Minibinder design against bacterial thioredoxin 2

The target is thioredoxin 2, a bacterial member of a family of small proteins that reduce disulfide bonds. The binding site is a surface made mostly of loops, with an exposed tryptophan, an arginine and a short acidic stretch.

Target sequence: MSGKYFEATDQNFQAEILNSDKVALVDFWAAWCGPCMMLGPVIEELAGDYEGKAIIAKLNVDENPNTAGQYGIRSIPTMLIIKGGKVVDQMVGALPKNMIAKKLDEHIG

Starting design, a helical minibinder of 93 residues: NNAIREKLKALRPIMPNITAEEFELLVFILKKVLGIDEMREAISLFDDEGEENFEKARKSKSKKKRKLYRKVAHRYGNLASEAEAQIKELEAQ

The predicted pose of the binder on its target:
Amino acid sequence: MSGKYFEATDQNFQAEILNSDKVALVDFWAAWCGPCMMLGPVIEELAGDYEGKAIIAKLNVDENPNTAGQYGIRSIPTMLIIKGGKVVDQMVGALPKNMIAKKLDEHIG
Amino acid sequence: NNAIREKLKALRPIMPNITAEEFELLVFILKKVLGIDEMREAISLFDDEGEENFEKARKSKSKKKRKLYRKVAHRYGNLASEAEAQIKELEAQ
């Protein structure tokens, strides 16, 4: 079921992603990136599936270079799983929903 | 041997305006024509080009140029990532 993902930005990342007690999945993307656009519907489905369980977010690297730079994002899409303010997992490239969900589930708890 | 690295510098003028379809074709061609050693040389160039463009973005006062440099840097990052994946695929065979 599709849901509304959280829009992560340089301005809200600390308060809403890093300081949260929930596990967060952050999709780093840009509009010119074809595989990023293919991953979009998957992120929307995960946002619905994990409502109340995890933060499902997207961060546009063109508009939010400070956060992208802080985490050394070189290729896109790249997804980070953040728990307790720390990166606990990373997925590079567009992946099937079930693989993303499996990794998210490993860190929720 | 740096022959592949020097030849791939020809990508510099096309990377700012490459379309998604052209980029996919470029990736396909590189995977078809480069062996493992040549792919490692290519990764060396892509890493260097990526960092050079990130540095240009950090130094540029123009918002438009910063976005362009970062876009080019990420495109080179994507080429490096695809080449790394291809090496792993070839080594697993």

All structures and binding changes described here are predictions from a computational model, and none has been observed in an experiment.

In the starting design, binder helix 3 meets target Arg74, with Asp47 forming a salt bridge and Phe54 lying against it. Binder helix 4 supplies the rest. Its Lys67 rests on target Asp62 and pairs with target Glu63, its Arg70 lies on target Pro65, and its Lys71 and Arg75 lean on target Trp32. Binder His74 sits among target Trp32, Ile73 and Arg74 and hydrogen-bonds to that arginine's backbone. Binder Asn78 touches target Ser75 and hydrogen-bonds to the backbone of target Ile76.

Each candidate is made from the running best and compared with it, and its changes carry forward only if it becomes the running best. Changes always refer to the binder.

1. Our read on R70H with H74D is a large predicted loss in affinity. Binder Arg70 had covered target Pro65, and binder His74 had both packed and hydrogen-bonded at the centre of the site. The candidate has no reliable placement on the target, so its contacts are unknown. A carboxylate may be costly beside tryptophan and isoleucine, but either change could be responsible.

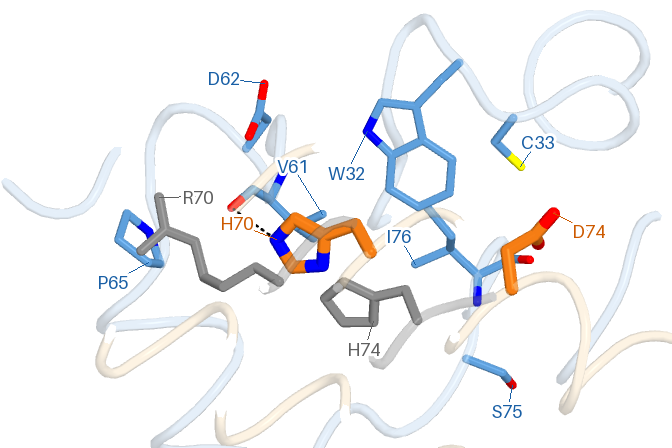
H74D and R70H are shown near target Trp32, Val61, Asp62 and Pro65, with old side chains in gray, new ones in orange and target residues in blue. These views use one predicted model apiece and draw its polar contacts as dashes; the text goes by what most predictions agree on, which may be fewer bonds.

2. The F54E and K71E candidate is predicted to bind far more weakly than the running best. Binder Phe54 had offered a flat ring to target Arg74, and binder Lys71 had lain against target Trp32. No trustworthy complex emerges with the glutamates. Both original contacts pair a cation with an aromatic ring, and losing that chemistry plausibly outweighs any new attraction to the arginine.

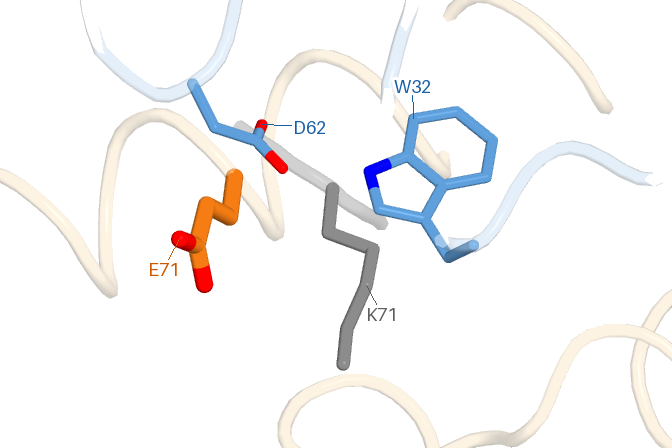
K71E is shown with target Trp32 and Asp62.

3. The E51D and A73G candidate binds much better, as modelled, and it becomes the running best. Binder Glu51 had no lasting contact, whereas Asp51 forms a salt bridge with target Arg74. Binder position 73 only grazes that arginine, as alanine or as glycine. Elsewhere, binder Asp47 loses its salt bridge and binder Glu24 settles against target Pro35. The shorter acid may hold its charge in a better spot, and glycine may allow a small adjustment, but their contributions cannot be separated.

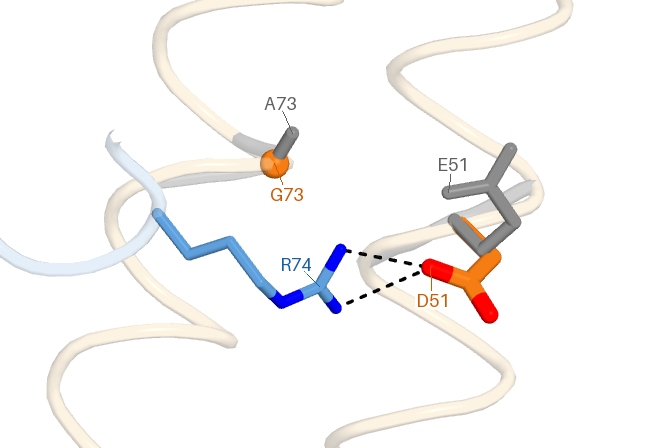
E51D and A73G are shown with target Arg74.

4. Modelling places F54Q with N78T far below the running best. The changes remove the binder's ring beside target Arg74 and the amide that reached the backbone of target Ile76, and no dependable binding arrangement remains. Threonine is shorter in reach, branched and less comfortable in a helix, so it may miss that hydrogen bond, although the lost ring could matter as much.

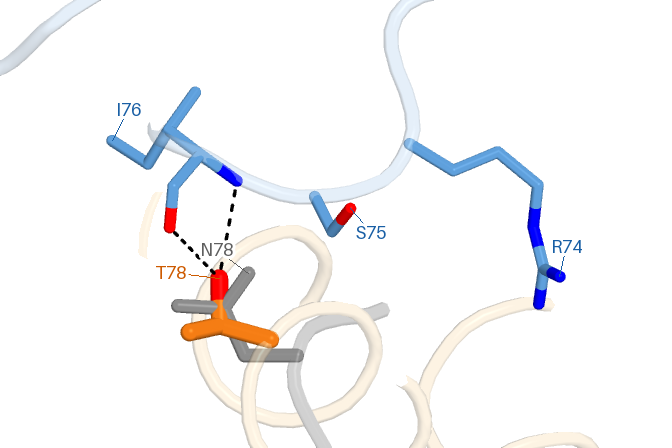
N78T is shown with target Arg74, Ser75 and Ile76.

5. For E24W with K67R, binding is expected to be weaker than the running best's. Binder Trp24 lies on target Pro35 as the glutamate did, and binder Arg67 keeps the salt bridge to target Glu63. Since the partners are the same, the contacts do not explain the loss.

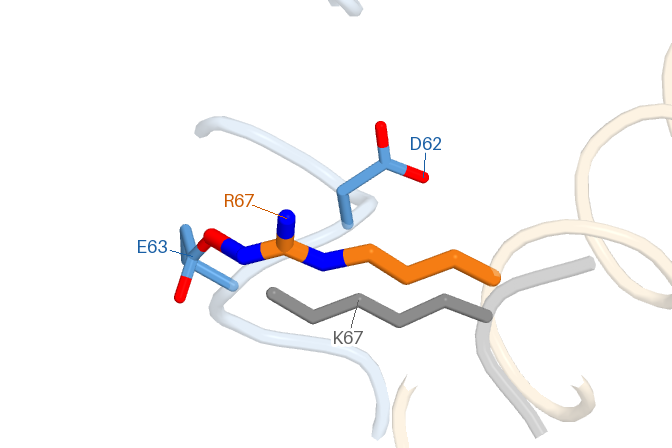
K67R is shown with target Asp62 and Glu63.

6. The computed result of F46D with N78T is a large drop in affinity. Binder Phe46 had only brushed target Arg74, while binder Asn78 had engaged target Ser75 and Ile76. The candidate cannot be positioned with confidence. This repeats candidate 4 and casts suspicion on the shared N78T, though replacing a hydrophobic ring with an acid might also disturb the binder's fold.

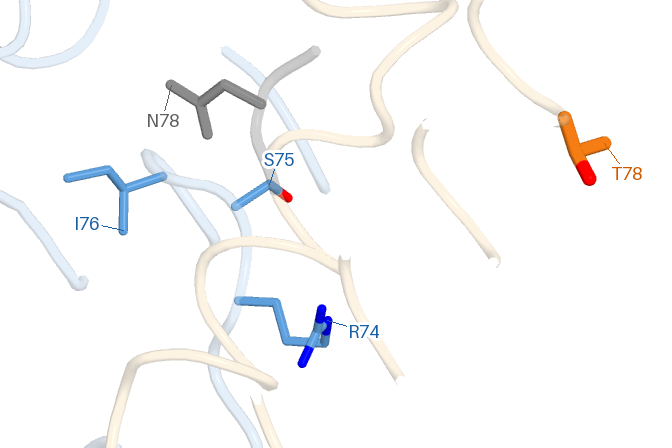
N78T is shown with target Arg74, Ser75 and Ile76, with the candidate laid onto the earlier design's pose.

7. The L45F and K67I candidate is predicted to bind much more weakly than the running best. Binder position 45 has no consistent target contact before or after. Binder Ile67 only skims target Asp62, where lysine had paired with target Glu63, and binder Glu24 leaves target Pro35. Losing a positive charge beside this acidic loop is a reasonable explanation, though it is not tested alone.

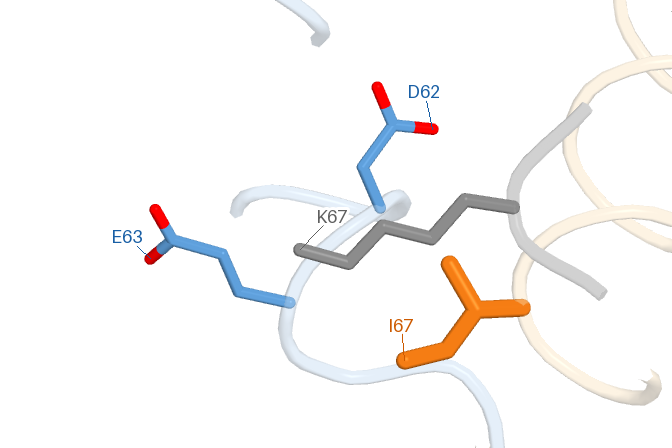
K67I is shown with target Asp62 and Glu63.

8. The A20K and G77S candidate binds far worse, as modelled. Both original residues had only marginal contacts. Now binder Lys20 presses on target Trp32, and binder Ser77 on target Arg74 and Ser75. Binder Lys71 moves from target Trp32 to target Asp62, binder Phe23 meets the tryptophan, binder His74 gains a hydrogen bond to the backbone of target Ile73, and binder Glu24 loses target Pro35. The added bulk seems to push the interface into a poorer arrangement despite the new contacts.

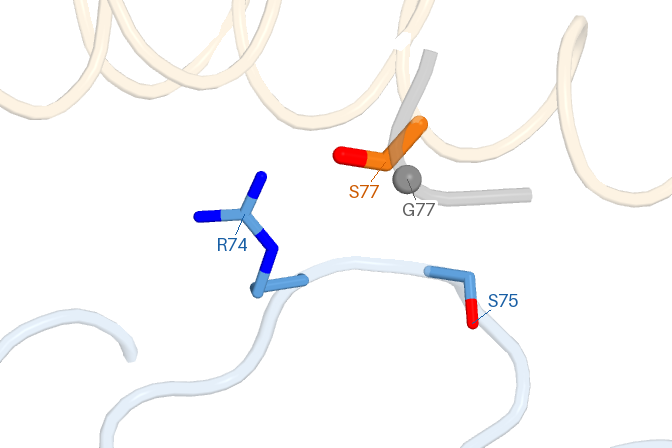
G77S is shown with target Arg74 and Ser75.

9. The prediction puts G50Q with R75L far below the running best. Where glycine hardly reached target Arg74, binder Gln50 lies against it and hydrogen-bonds to its side chain and backbone. Binder Leu75 stays on target Trp32. However, binder His74 loses both its packing and its hydrogen bond with target Arg74, and binder Glu24 loses target Pro35. Glutamine may displace the histidine, while leucine offers the tryptophan ring no positive charge.

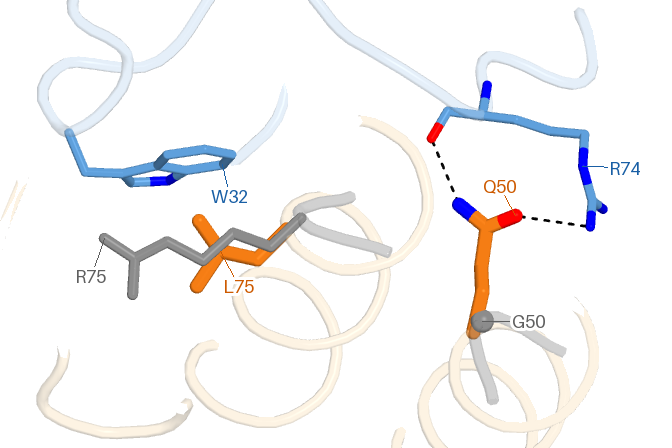
G50Q and R75L are shown with target Trp32 and Arg74.

10. With F54Y and S81Q, binding is expected to be much weaker than the running best's. Binder Phe54 had supported target Arg74, and binder Ser81 had lightly touched target Ser75 and Val92. The model finds no convincing complex. Both replacements are larger, so crowding is possible, but there are no contacts to confirm it.

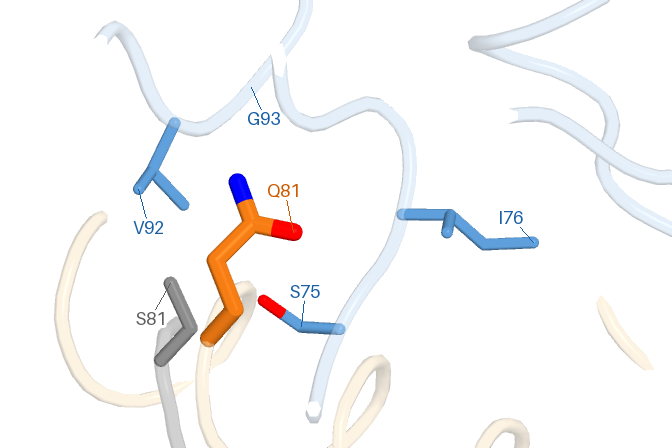
S81Q is shown with target Ser75, Ile76, Val92 and Gly93.

11. We read K71P with R75W as a large predicted loss in affinity. Both new residues still contact target Trp32, while binder Glu24 comes away from target Pro35. Proline lacks the backbone hydrogen that a helix uses for bonding and may distort helix 4. The pair also removes the positive charges beside the tryptophan, which could contribute.

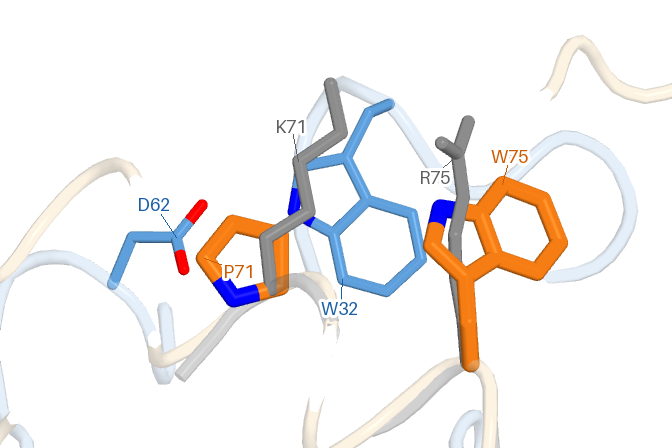
K71P and R75W are shown with target Trp32 and Asp62.

12. The R75E and S81G candidate is predicted to show weaker binding than the running best. Binder Glu75 still rests on target Trp32, binder Gly81 gives up the serine's faint contacts, and binder Asn78 gains a hydrogen bond to target Ser75. An acid may suit the electron-rich tryptophan less well than arginine does, and glycine may loosen the helix.

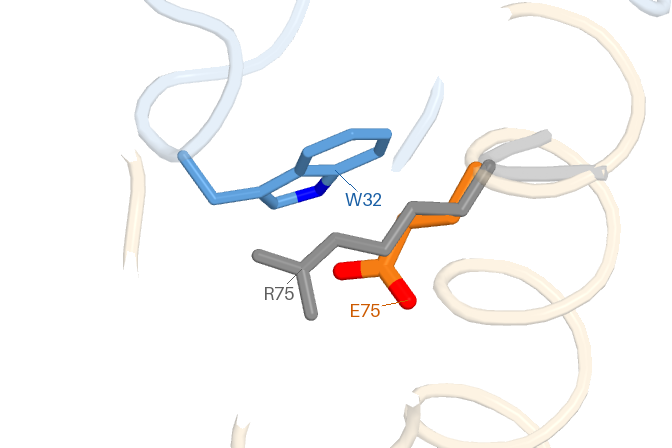
R75E is shown with target Trp32.

13. As modelled, the R70E and K71I candidate binds much worse. Binder Glu70 stays on target Pro65 but lacks the hydrogen bond that arginine makes to the backbone of target Asp62 in the running best. Binder Ile71 contacts target Asp62 instead of target Trp32, which now meets binder Ala20 and Phe23. Binder Arg66 gains a hydrogen bond to target Asn66, but binder His74 loses its backbone bond to target Arg74, and binder Glu24 leaves target Pro35. An acid and a hydrophobic residue plausibly fit this acidic loop poorly.

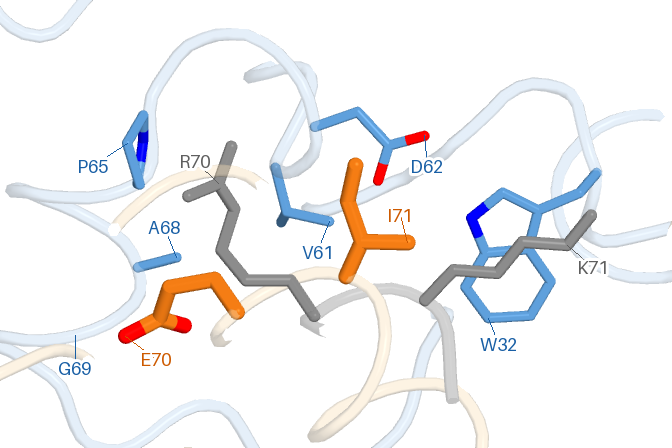
R70E and K71I are shown with target Trp32, Val61, Asp62 and Pro65.

14. Modelling ranks E24D with F54L far below the running best. Binder Asp24 no longer holds contact with target Pro35, and binder Leu54 merely grazes target Ile73 and Arg74. Binder Asp47 regains its salt bridge to that arginine without rescuing the candidate. Leucine probably cannot reproduce the broad face of phenylalanine, though the shortened acid may share the blame.

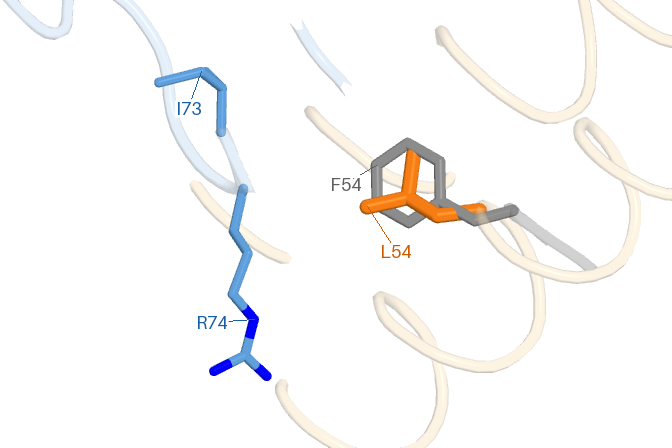
F54L is shown with target Ile73 and Arg74.

15. For L45F with H74Y, binding is expected to be stronger, and this candidate becomes the running best. Binder Tyr74 gives up the histidine's backbone hydrogen bond but keeps target Trp32, Ile73 and Arg74, and also reaches target Val61, Ser75 and Ile76. The larger ring appears to fill a partly hydrophobic hollow more completely. Binder Phe45, like the leucine before it, has no stable target contact. That makes tyrosine the likelier cause, although an effect of Phe45 on the fold is not excluded.

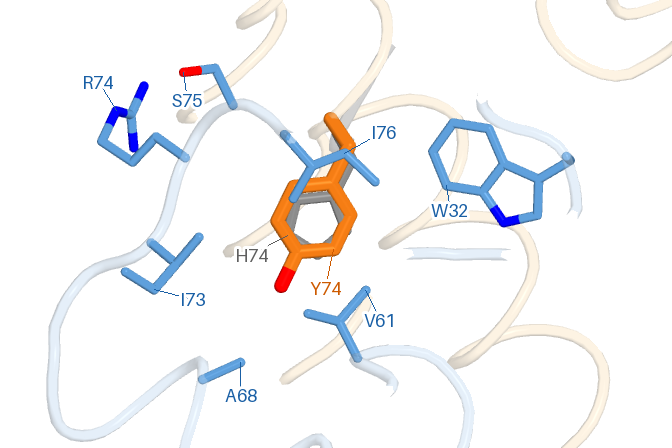
H74Y is shown with target Trp32, Val61, Ile73, Arg74, Ser75 and Ile76.

16. Our read on A20N with A83L is a predicted gain in affinity, and both changes join the running best. Binder Ala20 had scarcely touched target Trp32, whereas Asn20 hydrogen-bonds to its backbone. Binder position 83 has no persistent target contact in either form. The short amide may anchor helix 2 without the rearrangement seen in the candidate carrying Lys20, while leucine could help within the binder.

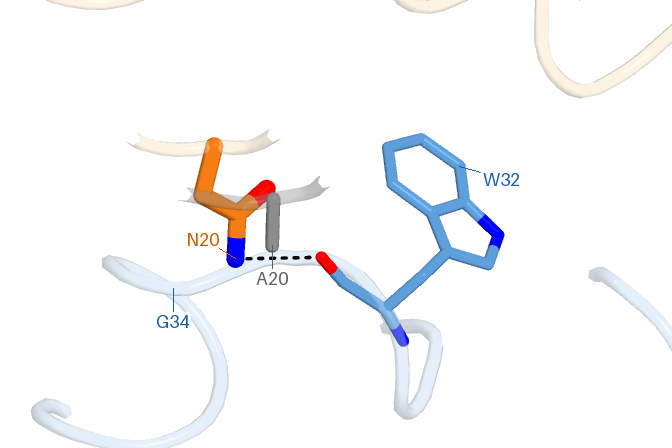
A20N is shown with target Trp32 and Gly34.

17. The Y74Q and N78S candidate is predicted to bind far more weakly than the running best. Binder Gln74 hydrogen-bonds to the backbone of target Ile73, but of the tyrosine's packing partners it retains only target Arg74. Binder Ser78 keeps the backbone bond to target Ile76 and touches target Trp32 instead of target Ser75. Binder Asn20 settles onto target Ala31 and Trp32, and binder Phe23 onto the same tryptophan. Meanwhile, binder Asp47 loses the salt bridge and hydrogen bond it makes with target Arg74 in the running best, and binder Arg70 leaves target Pro65. Hydrogen bonds seem a poor substitute for filling the central hollow.

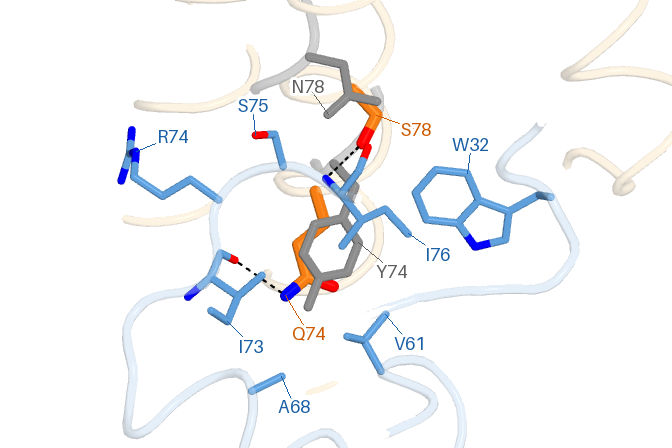
Y74Q and N78S are shown with target Trp32, Val61, Ile73, Arg74, Ser75 and Ile76.

The overall best is candidate 16, which carries A20N, L45F, E51D, A73G, H74Y and A83L. It is predicted to bind far better than the starting design, and its interface is modelled with confidence.

Final sequence: NNAIREKLKALRPIMPNITNEEFELLVFILKKVLGIDEMREAISFFDDEGDENFEKARKSKSKKKRKLYRKVGYRYGNLASELEAQIKELEAQ

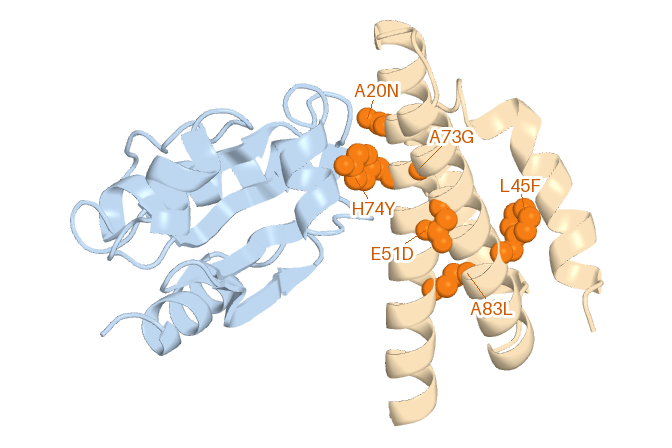
The whole final complex is shown with the target in pale blue, the binder in pale orange and the side chains that differ from the start as orange spheres.

The predictions favor a binder built around a large aromatic residue at position 74, where tyrosine spans target Trp32, Val61 and the loop from Ile73 to Ile76. Around target Arg74, they favor aspartates at binder positions 47 and 51 and phenylalanine at 54. Along helix 4, they favor long, positive side chains: binder Lys67 by target Asp62 and Glu63, binder Arg70 on target Pro65, and binder Lys71 and Arg75 on target Trp32. Asparagines at binder positions 20 and 78 complete the interface by bonding to the backbone of target Trp32 and Ile76, respectively.

Because the changes come in pairs, each single-position preference is an inference. With that caution, the predictions argue against replacing binder Phe54, even with tyrosine, removing the positive charges of helix 4, putting proline in that helix, or placing a nonaromatic polar residue at binder position 74. They also favor keeping binder Gly50 and Gly77 small, since candidates with more bulk there gain new contacts while losing established ones.